# Side-chain swaps in a minibinder against a Nocardia putative restriction endonuclease domain-containing protein

The binder covers a target surface made up of a tryptophan-bearing loop, a short helix, a largely hydrophobic loop and a strand with exposed backbone groups. The target is a putative restriction endonuclease domain-containing protein from Nocardia, and the binder is a 63-residue, five-stranded design.

Target sequence: MATHSIACAHRRGWTYQQVRDIELPYDWELVDGEITVRPRTDLWRNRVRDALLIALGGSRRAPYAVFAQQCVLVDEYNPAVPDITVVDQTCVDPYSTECLPPEAVTLVVDIVSETDHIDAWFRKPQLYATAGIAYFWRVERDEADRPIVYEYWLDHESGEYLPAPSGPHTGTLATRAPYPVRVDLTGFGADGH

Starting binder: MKILQEAIEKSGDFRIYEAEYEEDGEKYLFVRIQDLDEPDVVQESIYLLDENGDPSLVSSRFN

Co-folded model of the target and the binder:
């Protein structure tokens, strides 16, 4: 006969439900149950996010919708907030105030900088992969302030994101996953804005 | 160490203490979040603030 000892050991960490209504005087995120202050955004990041949002939104077809800064409940300790999410609307309640279930999310896009916390570079992609999110884009800023888009596809055999065959994108992003989209990435950097 | 600014706030069942302080020429932000229904559940975090006030996490822990 198997015996069950003390039920789950106490885990130290806030859950999404515990903190979803907390009001802090700064922008924050919850990663692995820890509340941290979110780095401030800058105009470059906002311009890139808006350009991607417009392009993804303009090219979308049913059932997809595209959102900026929509939270996704990877698990109870990880209500992630990517810069952009592409959502299958057939999987969601449009009137819910809860973070989205990860099975409703097809693509997440994170814009990262060299000064961002290590979680933005390494932990968050692992969380997205564990959640089964098919596509992930990491947007970096090169030395001339031009965006570079690294496109990843989830490999279900390994459970890891692998670089998409189209490679990294500069100047023009053109891809077919999750649907055909083309984004003009020129106009950023030193000779743009 | 010199405290430059501090505040205590309440948000629902949480008490939040925050303090900006200076030590060895660097500015920091200390944050304590306490669950008032389970007072032993406390998270404390320290951030380094750059010249623009942008935070970088130094440490975080539950007590």
């Amino acid at each position: 006969m198997a015996t069950h000892s003390i039920a789950c050991a106490h885990r130290r960490g806030w859950t999404y439900q515990q903190v979803r209504d907390i009001e802090l005087p700064y922008d924050w995120e919850l990663v692995d149950g820890e509340i941290t202050v979110r780095p401030r955004t800058d105009l470059w990041r906002n311009r890139v996010r808006d350009a991607l949002l417009i392009a993804l939104g303009g090219s979308r077809r049913a059932p997809y919708a595209v959102f900026a800064q929509q939270c996704v409940l990877v698990d109870e300790y990880n209500p992630a907030v990517p810069d952009i999410t592409v959502v299958d609307q057939t999987c969601v309640d449009p009137y819910s105030t809860e973070c989205l279930p990860p099975e409703a999310v097809t693509l997440v896009v994170d814009i990262v900088s060299e000064t961002d916390h290590i979680d933005a570079w390494f932990r968050k992609p692992q969380l997205y992969a564990t959640a089964g999110i098919a596509y992930f884009w990491r947007v970096e800023r090169d030395e001339a302030d031009r965006p570079i888009v690294y496109e990843y596809w989830l490999d279900h055999e390994s459970g890891e994101y692998l670089p998409a065959p189209s490679g990294p994108h500069t100047g023009t992003l053109a891809t077919r996953a999750p649907y055909p989209v083309r984004v003009d990435l020129t106009g950023f950097g030193a000779d743009g804005h | 160490m010199k405290i430059l600014q501090e505040a205590i706030e309440k948000s629902g069942d949480f008490r939040i203490y925050e303090a900006e302080y200076e030590e060895d020429g660097e500015k920091y932000l200390f944050v304590r979040i306490q669950d008032l229904d389970e007072p032993d559940v406390v998270q404390e975090s320290i951030y380094l603030l750059d010249e623009n006030g942008d935070p970088s996490l130094v440490s975080s822990r539950f007590n």

All structures and binding effects here are computed, not measured. Each variant is compared with the parent sequence, the best design up to that point, and every swap is in the binder.

## The fourth and fifth strands

The predicted outcome of Ser59→Glu is no real change in binding. Neither side chain keeps a target contact at this fifth-strand position, which probably explains why the added charge is tolerated. Ser59 stays.

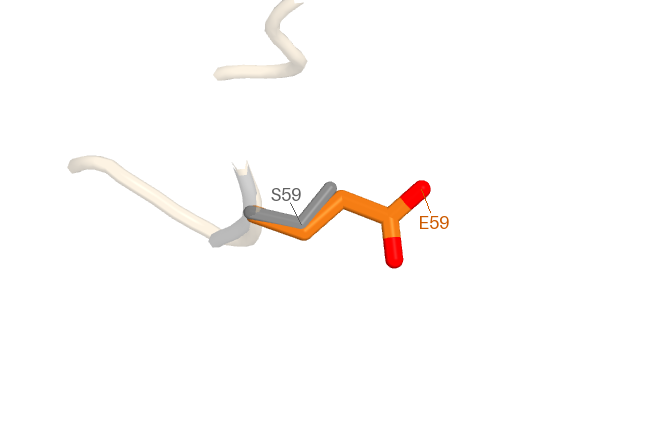
Ser59→Glu, with the old side chain gray and the new one orange; target residues, blue in close-ups, are too distant to appear here. The close-ups each come from a single predicted structure, whose polar contacts are dashed; some don't hold up in repeat predictions, and the text doesn't count them.

With Tyr47→Arg, interaction with the target is expected to be strongly disfavoured. The fourth-strand tyrosine lies against target Thr36 and Val37 and hydrogen-bonds to the Val37 backbone. The variant cannot be placed reliably, suggesting that a flexible, charged chain is a poor substitute for the hydroxyl-bearing ring. Tyr47 stays.

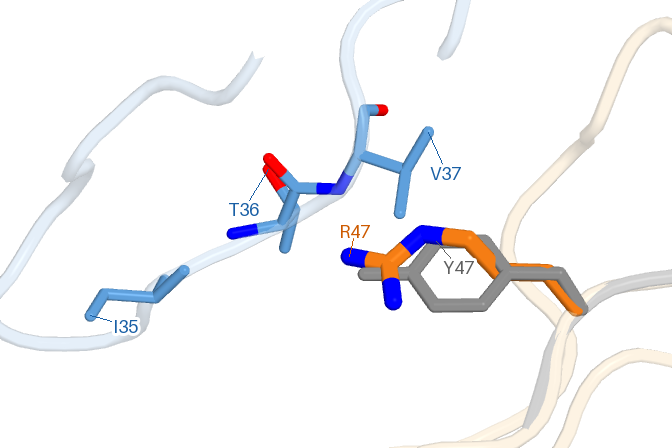
Tyr47→Arg laid onto the parent's pose, with target Ile35, Thr36 and Val37.

Predicted affinity for Ser60→His is compromised. The fifth-strand serine hydrogen-bonds to target Glu34, while the variant's binding position is uncertain. Histidine may be too bulky to reproduce that bond, and the swap is dropped.

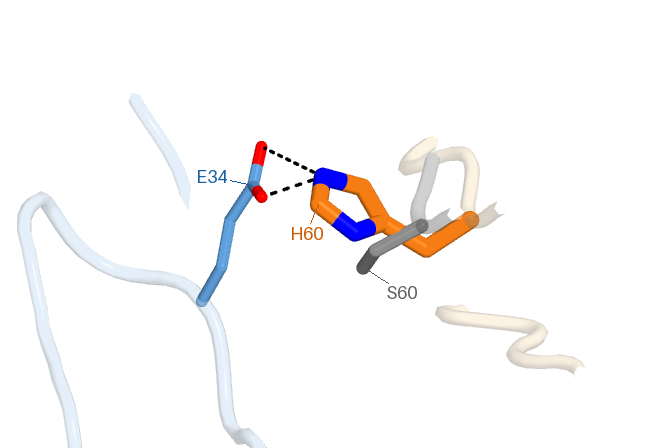
Ser60→His beside target Glu34.

## Around target Tyr26 and Trp14

Relative to the parent sequence, Val31→Glu is predicted to bind worse. This third-strand valine rests on target Tyr26, and no dependable complex emerges with glutamate. Burying a carboxylate against an aromatic ring is probably costly. Val31 stays.

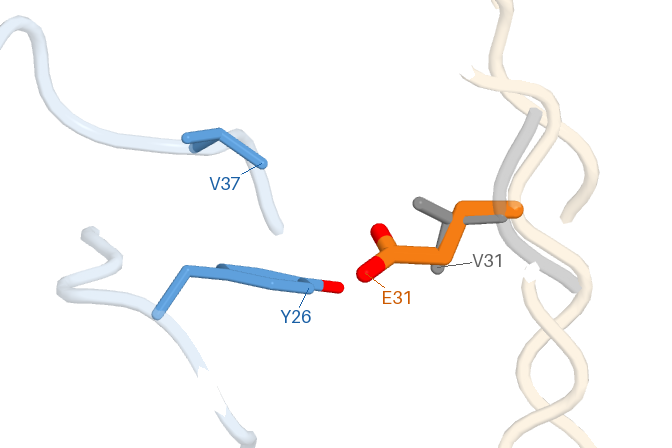
Val31→Glu laid onto the parent's pose, with target Tyr26 and Val37.

For this binder, Asp35→Gln with Phe62→Gly hinders modelled binding. Both original residues touch target Trp14, and Phe62, on the fifth strand, also covers target Arg12, Gly13 and Glu34. Losing the ring is a plausible cause, but the new contacts are unresolved and the swaps cannot be separated. Neither is kept.

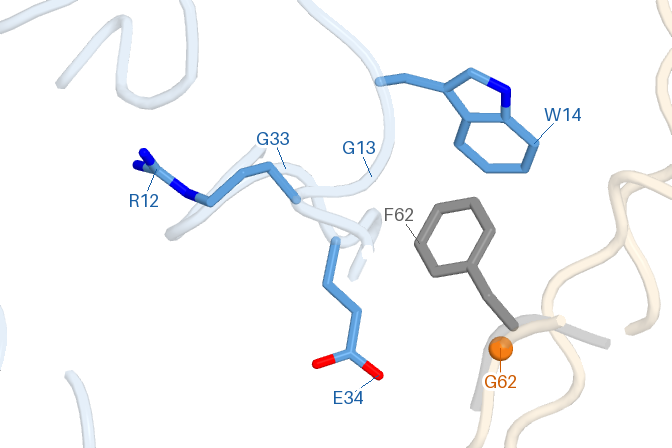
Phe62→Gly with target Arg12, Gly13, Trp14, Gly33 and Glu34.

In silico, Val41→Leu should not alter affinity. Either side chain reaches target Trp14 from the fourth strand, so the extra carbon appears to fit without adding anything. Val41 stays.

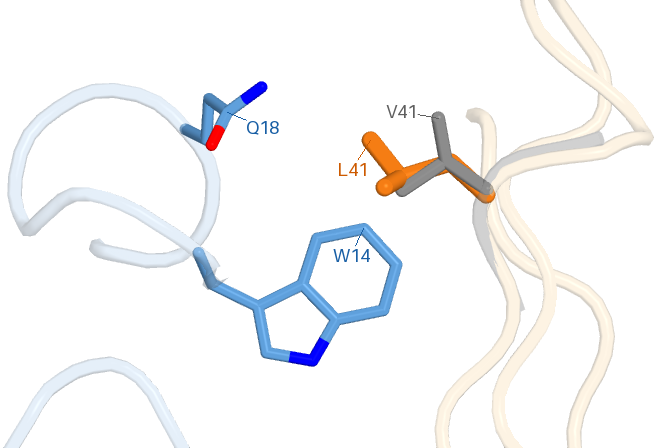
Val41→Leu with target Trp14 and Gln18.

## The target loop around Glu23

The computed outcome of Ser11→Asn is weaker binding. This loop serine sits against target Ile22 and Glu23 and hydrogen-bonds to the Glu23 backbone. The variant has no well-defined placement, perhaps because the larger amide fits poorly there. Ser11 stays.

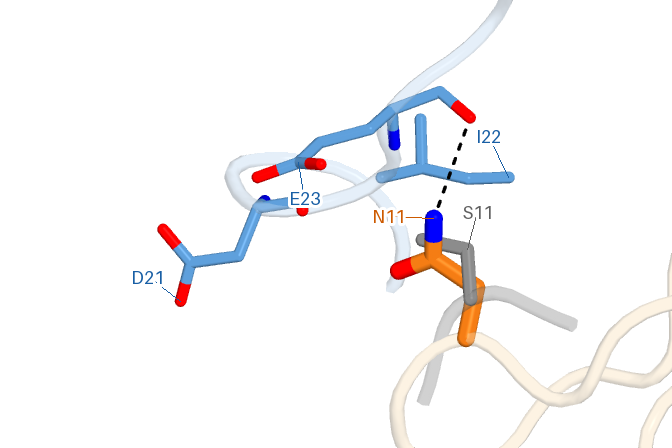
Ser11→Asn with target Asp21, Ile22 and Glu23.

With Glu9→Ser, interaction is predicted to be favoured. The loop glutamate touches target Pro25, whereas serine has no lasting contact. Elsewhere, binder Gln5 gains a hydrogen bond to the target Glu23 backbone as binder Ser11 loses its own. Binder Pro55 meets target Tyr26, and binder Phe62 leaves target Glu34. The benefit therefore seems indirect. Ser9 enters the parent sequence.

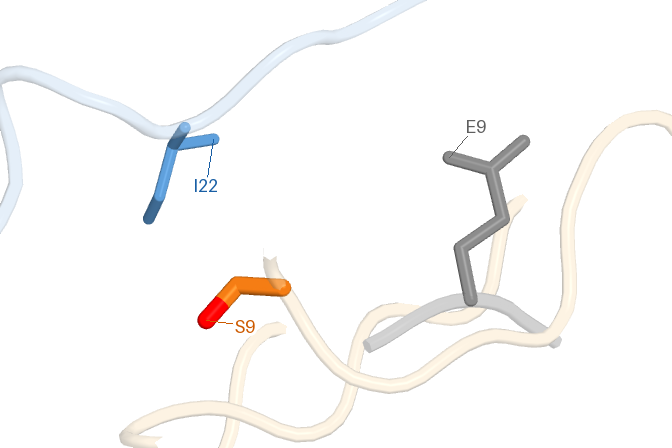
Glu9→Ser near target Ile22, with the old binder laid onto the new pose.

For Gln5→Arg, Glu38→Asp and Asp54→Asn together, predicted affinity is improved. On the first strand, Arg5 keeps the bond to the target Glu23 backbone but gives up contact with Pro25. Binder Asn54 settles against target Pro39, which the aspartate only grazes, and loop residue 38 stays off the interface. Binder Gly53 also gains a backbone hydrogen bond to target Tyr26, and binder Leu57 meets target Thr36. No single swap can be credited, and all three are carried forward.

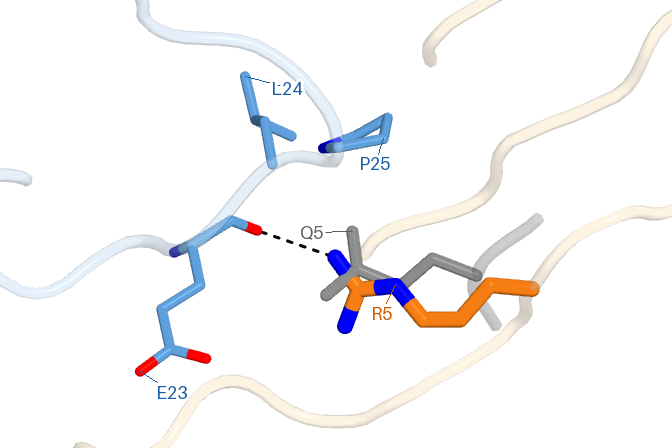
Gln5→Arg with target Glu23, Leu24 and Pro25.

## The target strand and its neighbouring loops

Relative to the parent sequence, Asp13→Lys with Phe62→Trp is expected to bind better. Binder loop residue 13 has no persistent contact in either form. Phe62 touches target Gly13 and Trp14, while Trp62 also covers Arg12 and Glu34, with hydrogen bonds to Glu34 and the Arg12 backbone. The broader indole and its NH donor plausibly suit this partly polar patch, although the charge reversal may contribute. Both swaps are kept.

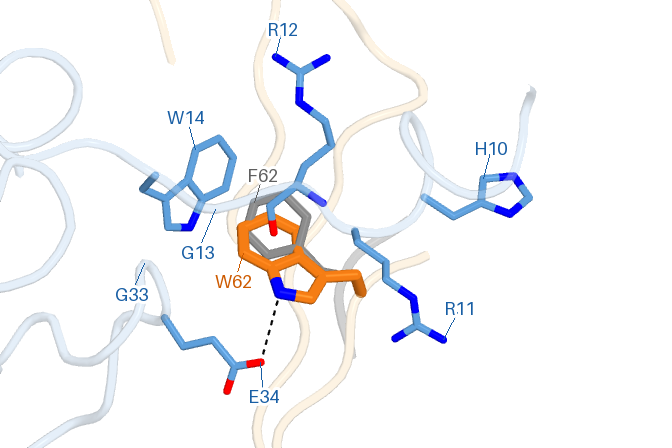
Phe62→Trp with target residues including Arg12, Gly13, Trp14 and Glu34.

For this binder, Val31→Tyr with Pro55→Phe greatly hinders predicted binding. Tyr31 reaches target Tyr26 and Val37, where valine now only brushes Leu24. On the fifth strand, however, Pro55 fits against target Tyr26, Val37 and Pro39, and phenylalanine retains only Val37. Among other shifts, binder Arg5 loses its bond to target Glu23. Two added rings may crowd the same patch, and neither is kept.

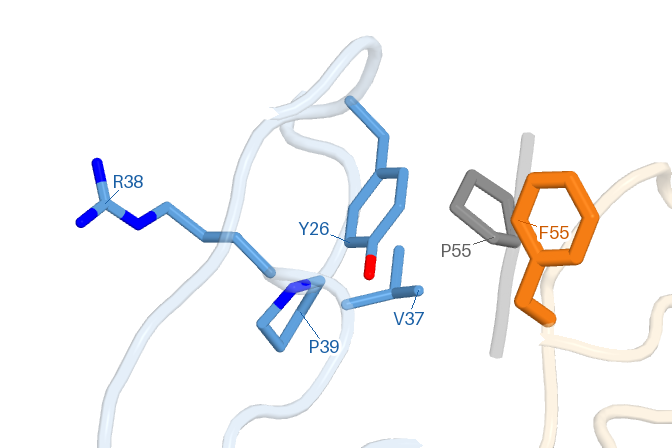
Pro55→Phe with target Tyr26, Val37, Arg38 and Pro39.

In silico, Lys10→Leu, Asp35→Thr and Tyr47→Phe together should lower affinity sharply. In the parent, loop residue Lys10 forms a salt bridge with target Glu23, Asp35 touches target Trp14, and Tyr47 bonds to the target Val37 backbone. The variant's placement is unreliable, but leucine lacks the charge and phenylalanine the hydroxyl, so either loss could matter. All three are dropped.

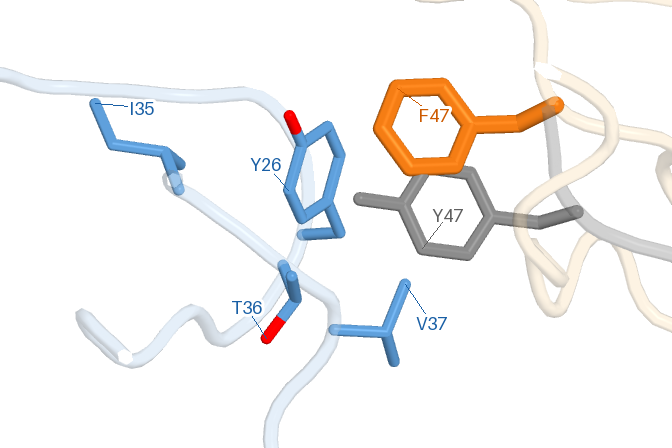
Tyr47→Phe with target Tyr26, Ile35, Thr36 and Val37.

The modelled outcome of the reversion Asn54→Asp is essentially unchanged binding. Both residues touch target Pro39 and bond to the Arg40 backbone. Aspartate adds a salt bridge with target Arg40, whose value may be offset by the cost of shedding water. Asn54 stays.

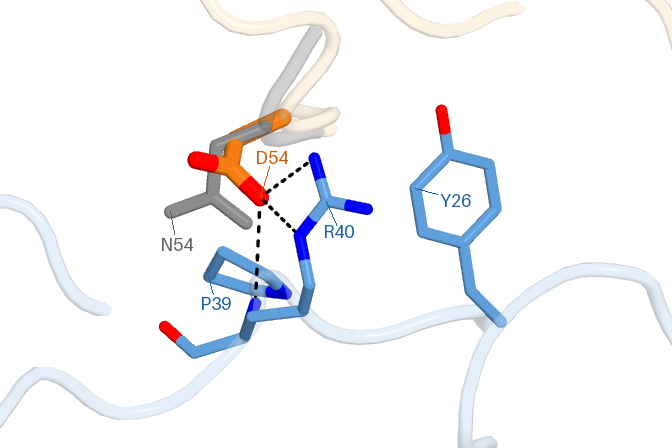
Asn54→Asp with target Tyr26, Pro39 and Arg40.

With Tyr17→Phe, Phe30→Tyr and Trp62→Phe, interaction is predicted to be disfavoured. Binder strand positions 17 and 30 do not engage the target. Phe62 covers the same residues as tryptophan but loses its hydrogen bonds, although the binder Asn63 backbone gains one to target Arg12. This fits a role for the indole's polarity without isolating it. The parent sequence stands.

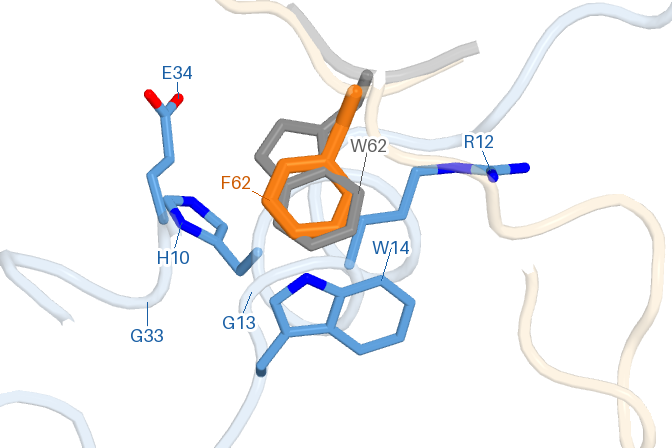
Trp62→Phe with target residues including Arg12, Trp14 and Glu34.

For Ile16→Thr, Asp38→Pro and Trp62→Gln, computed affinity is severely compromised. The swaps replace a second-strand hydrophobic contact with target Leu24, restrict a non-contacting loop and remove the indole beside target Trp14. No trustworthy complex results, so their shares of the loss are unknown. None is kept.

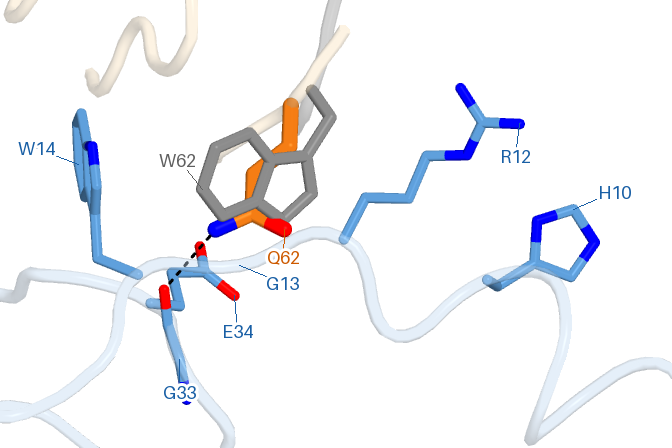
Trp62→Gln with target residues including Arg12, Gly13, Trp14 and Glu34.

## The second strand

Relative to the parent sequence, Phe14→Pro with Asp38→Asn and Val41→Ala is predicted to bind far worse. Binder Phe14 spans target Trp14, Gln18, Val19 and Ile22, whereas proline misses the helical Gln18 and Val19. Ala41 scarcely reaches target Trp14, and binder residue 38 remains uninvolved. Contacts elsewhere are both gained and lost. Thinner packing and proline's disruption of a strand are likely contributors, and the variant is dropped.

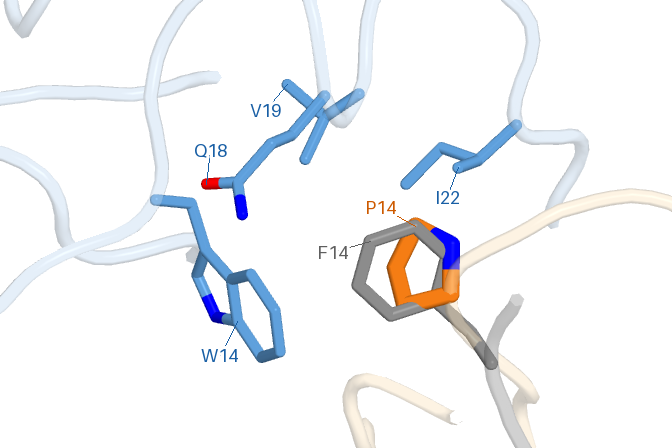
Phe14→Pro with target Trp14, Gln18, Val19 and Ile22.

For this binder, Glu18→Val helps predicted binding. Both residues lie against target Pro25, which binder Leu4 and Arg5 now also touch. Binder Ile16 gains target Ile22, while binder Gly53 and Leu57 lose their contacts with target Tyr26 and Thr36. A nonpolar, strand-favouring valine probably suits the proline ring better than a carboxylate does. The swap is kept.

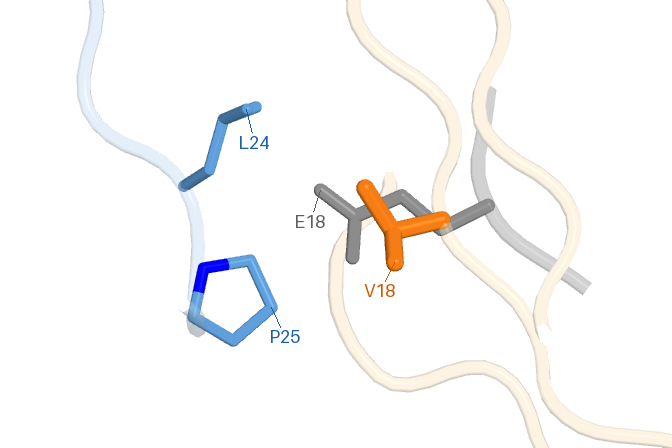
Glu18→Val with target Leu24 and Pro25.

## The whole interface

The best design carries Gln5→Arg, Glu9→Ser, Asp13→Lys, Glu18→Val, Glu38→Asp, Asp54→Asn and Phe62→Trp. It is predicted to bind far better than the starting binder, and its interface is modelled with confidence.

Final binder: MKILREAISKSGKFRIYVAEYEEDGEKYLFVRIQDLDDPDVVQESIYLLDENGNPSLVSSRWN

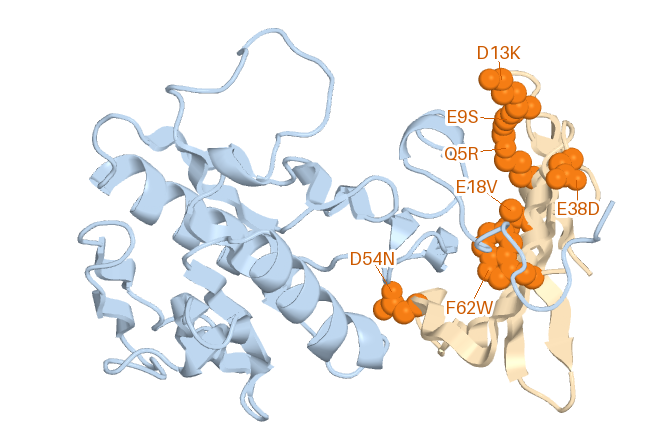
The final complex, with the target pale blue, the binder pale orange and the side chains that differ from the start as orange spheres.

The predictions favour surrounding target Trp14 with binder Phe14, Ile33, Asp35, valine or leucine at 41, and tryptophan at 62. Along the target strand, they favour hydrogen-bonding side chains: Tyr47 to the target Val37 backbone and a small Ser60 to target Glu34. Binder Gln43, never varied, bonds to target Trp14 and the Ile35 backbone.

Near target Pro25 and Tyr26, the preferred binder residues are compact and nonpolar, as in Val18, Val31 and Pro55, while binder Arg5 and Lys10 engage target Glu23. Binder positions 54 and 59 tolerate an acid. The predictions argue against arginine at 47, an acid at 31, and the larger residues tried at 11 and 60. With less certainty, because those swaps come in combination, they also argue against paired aromatics at 31 and 55, proline at 14 and smaller side chains at 62.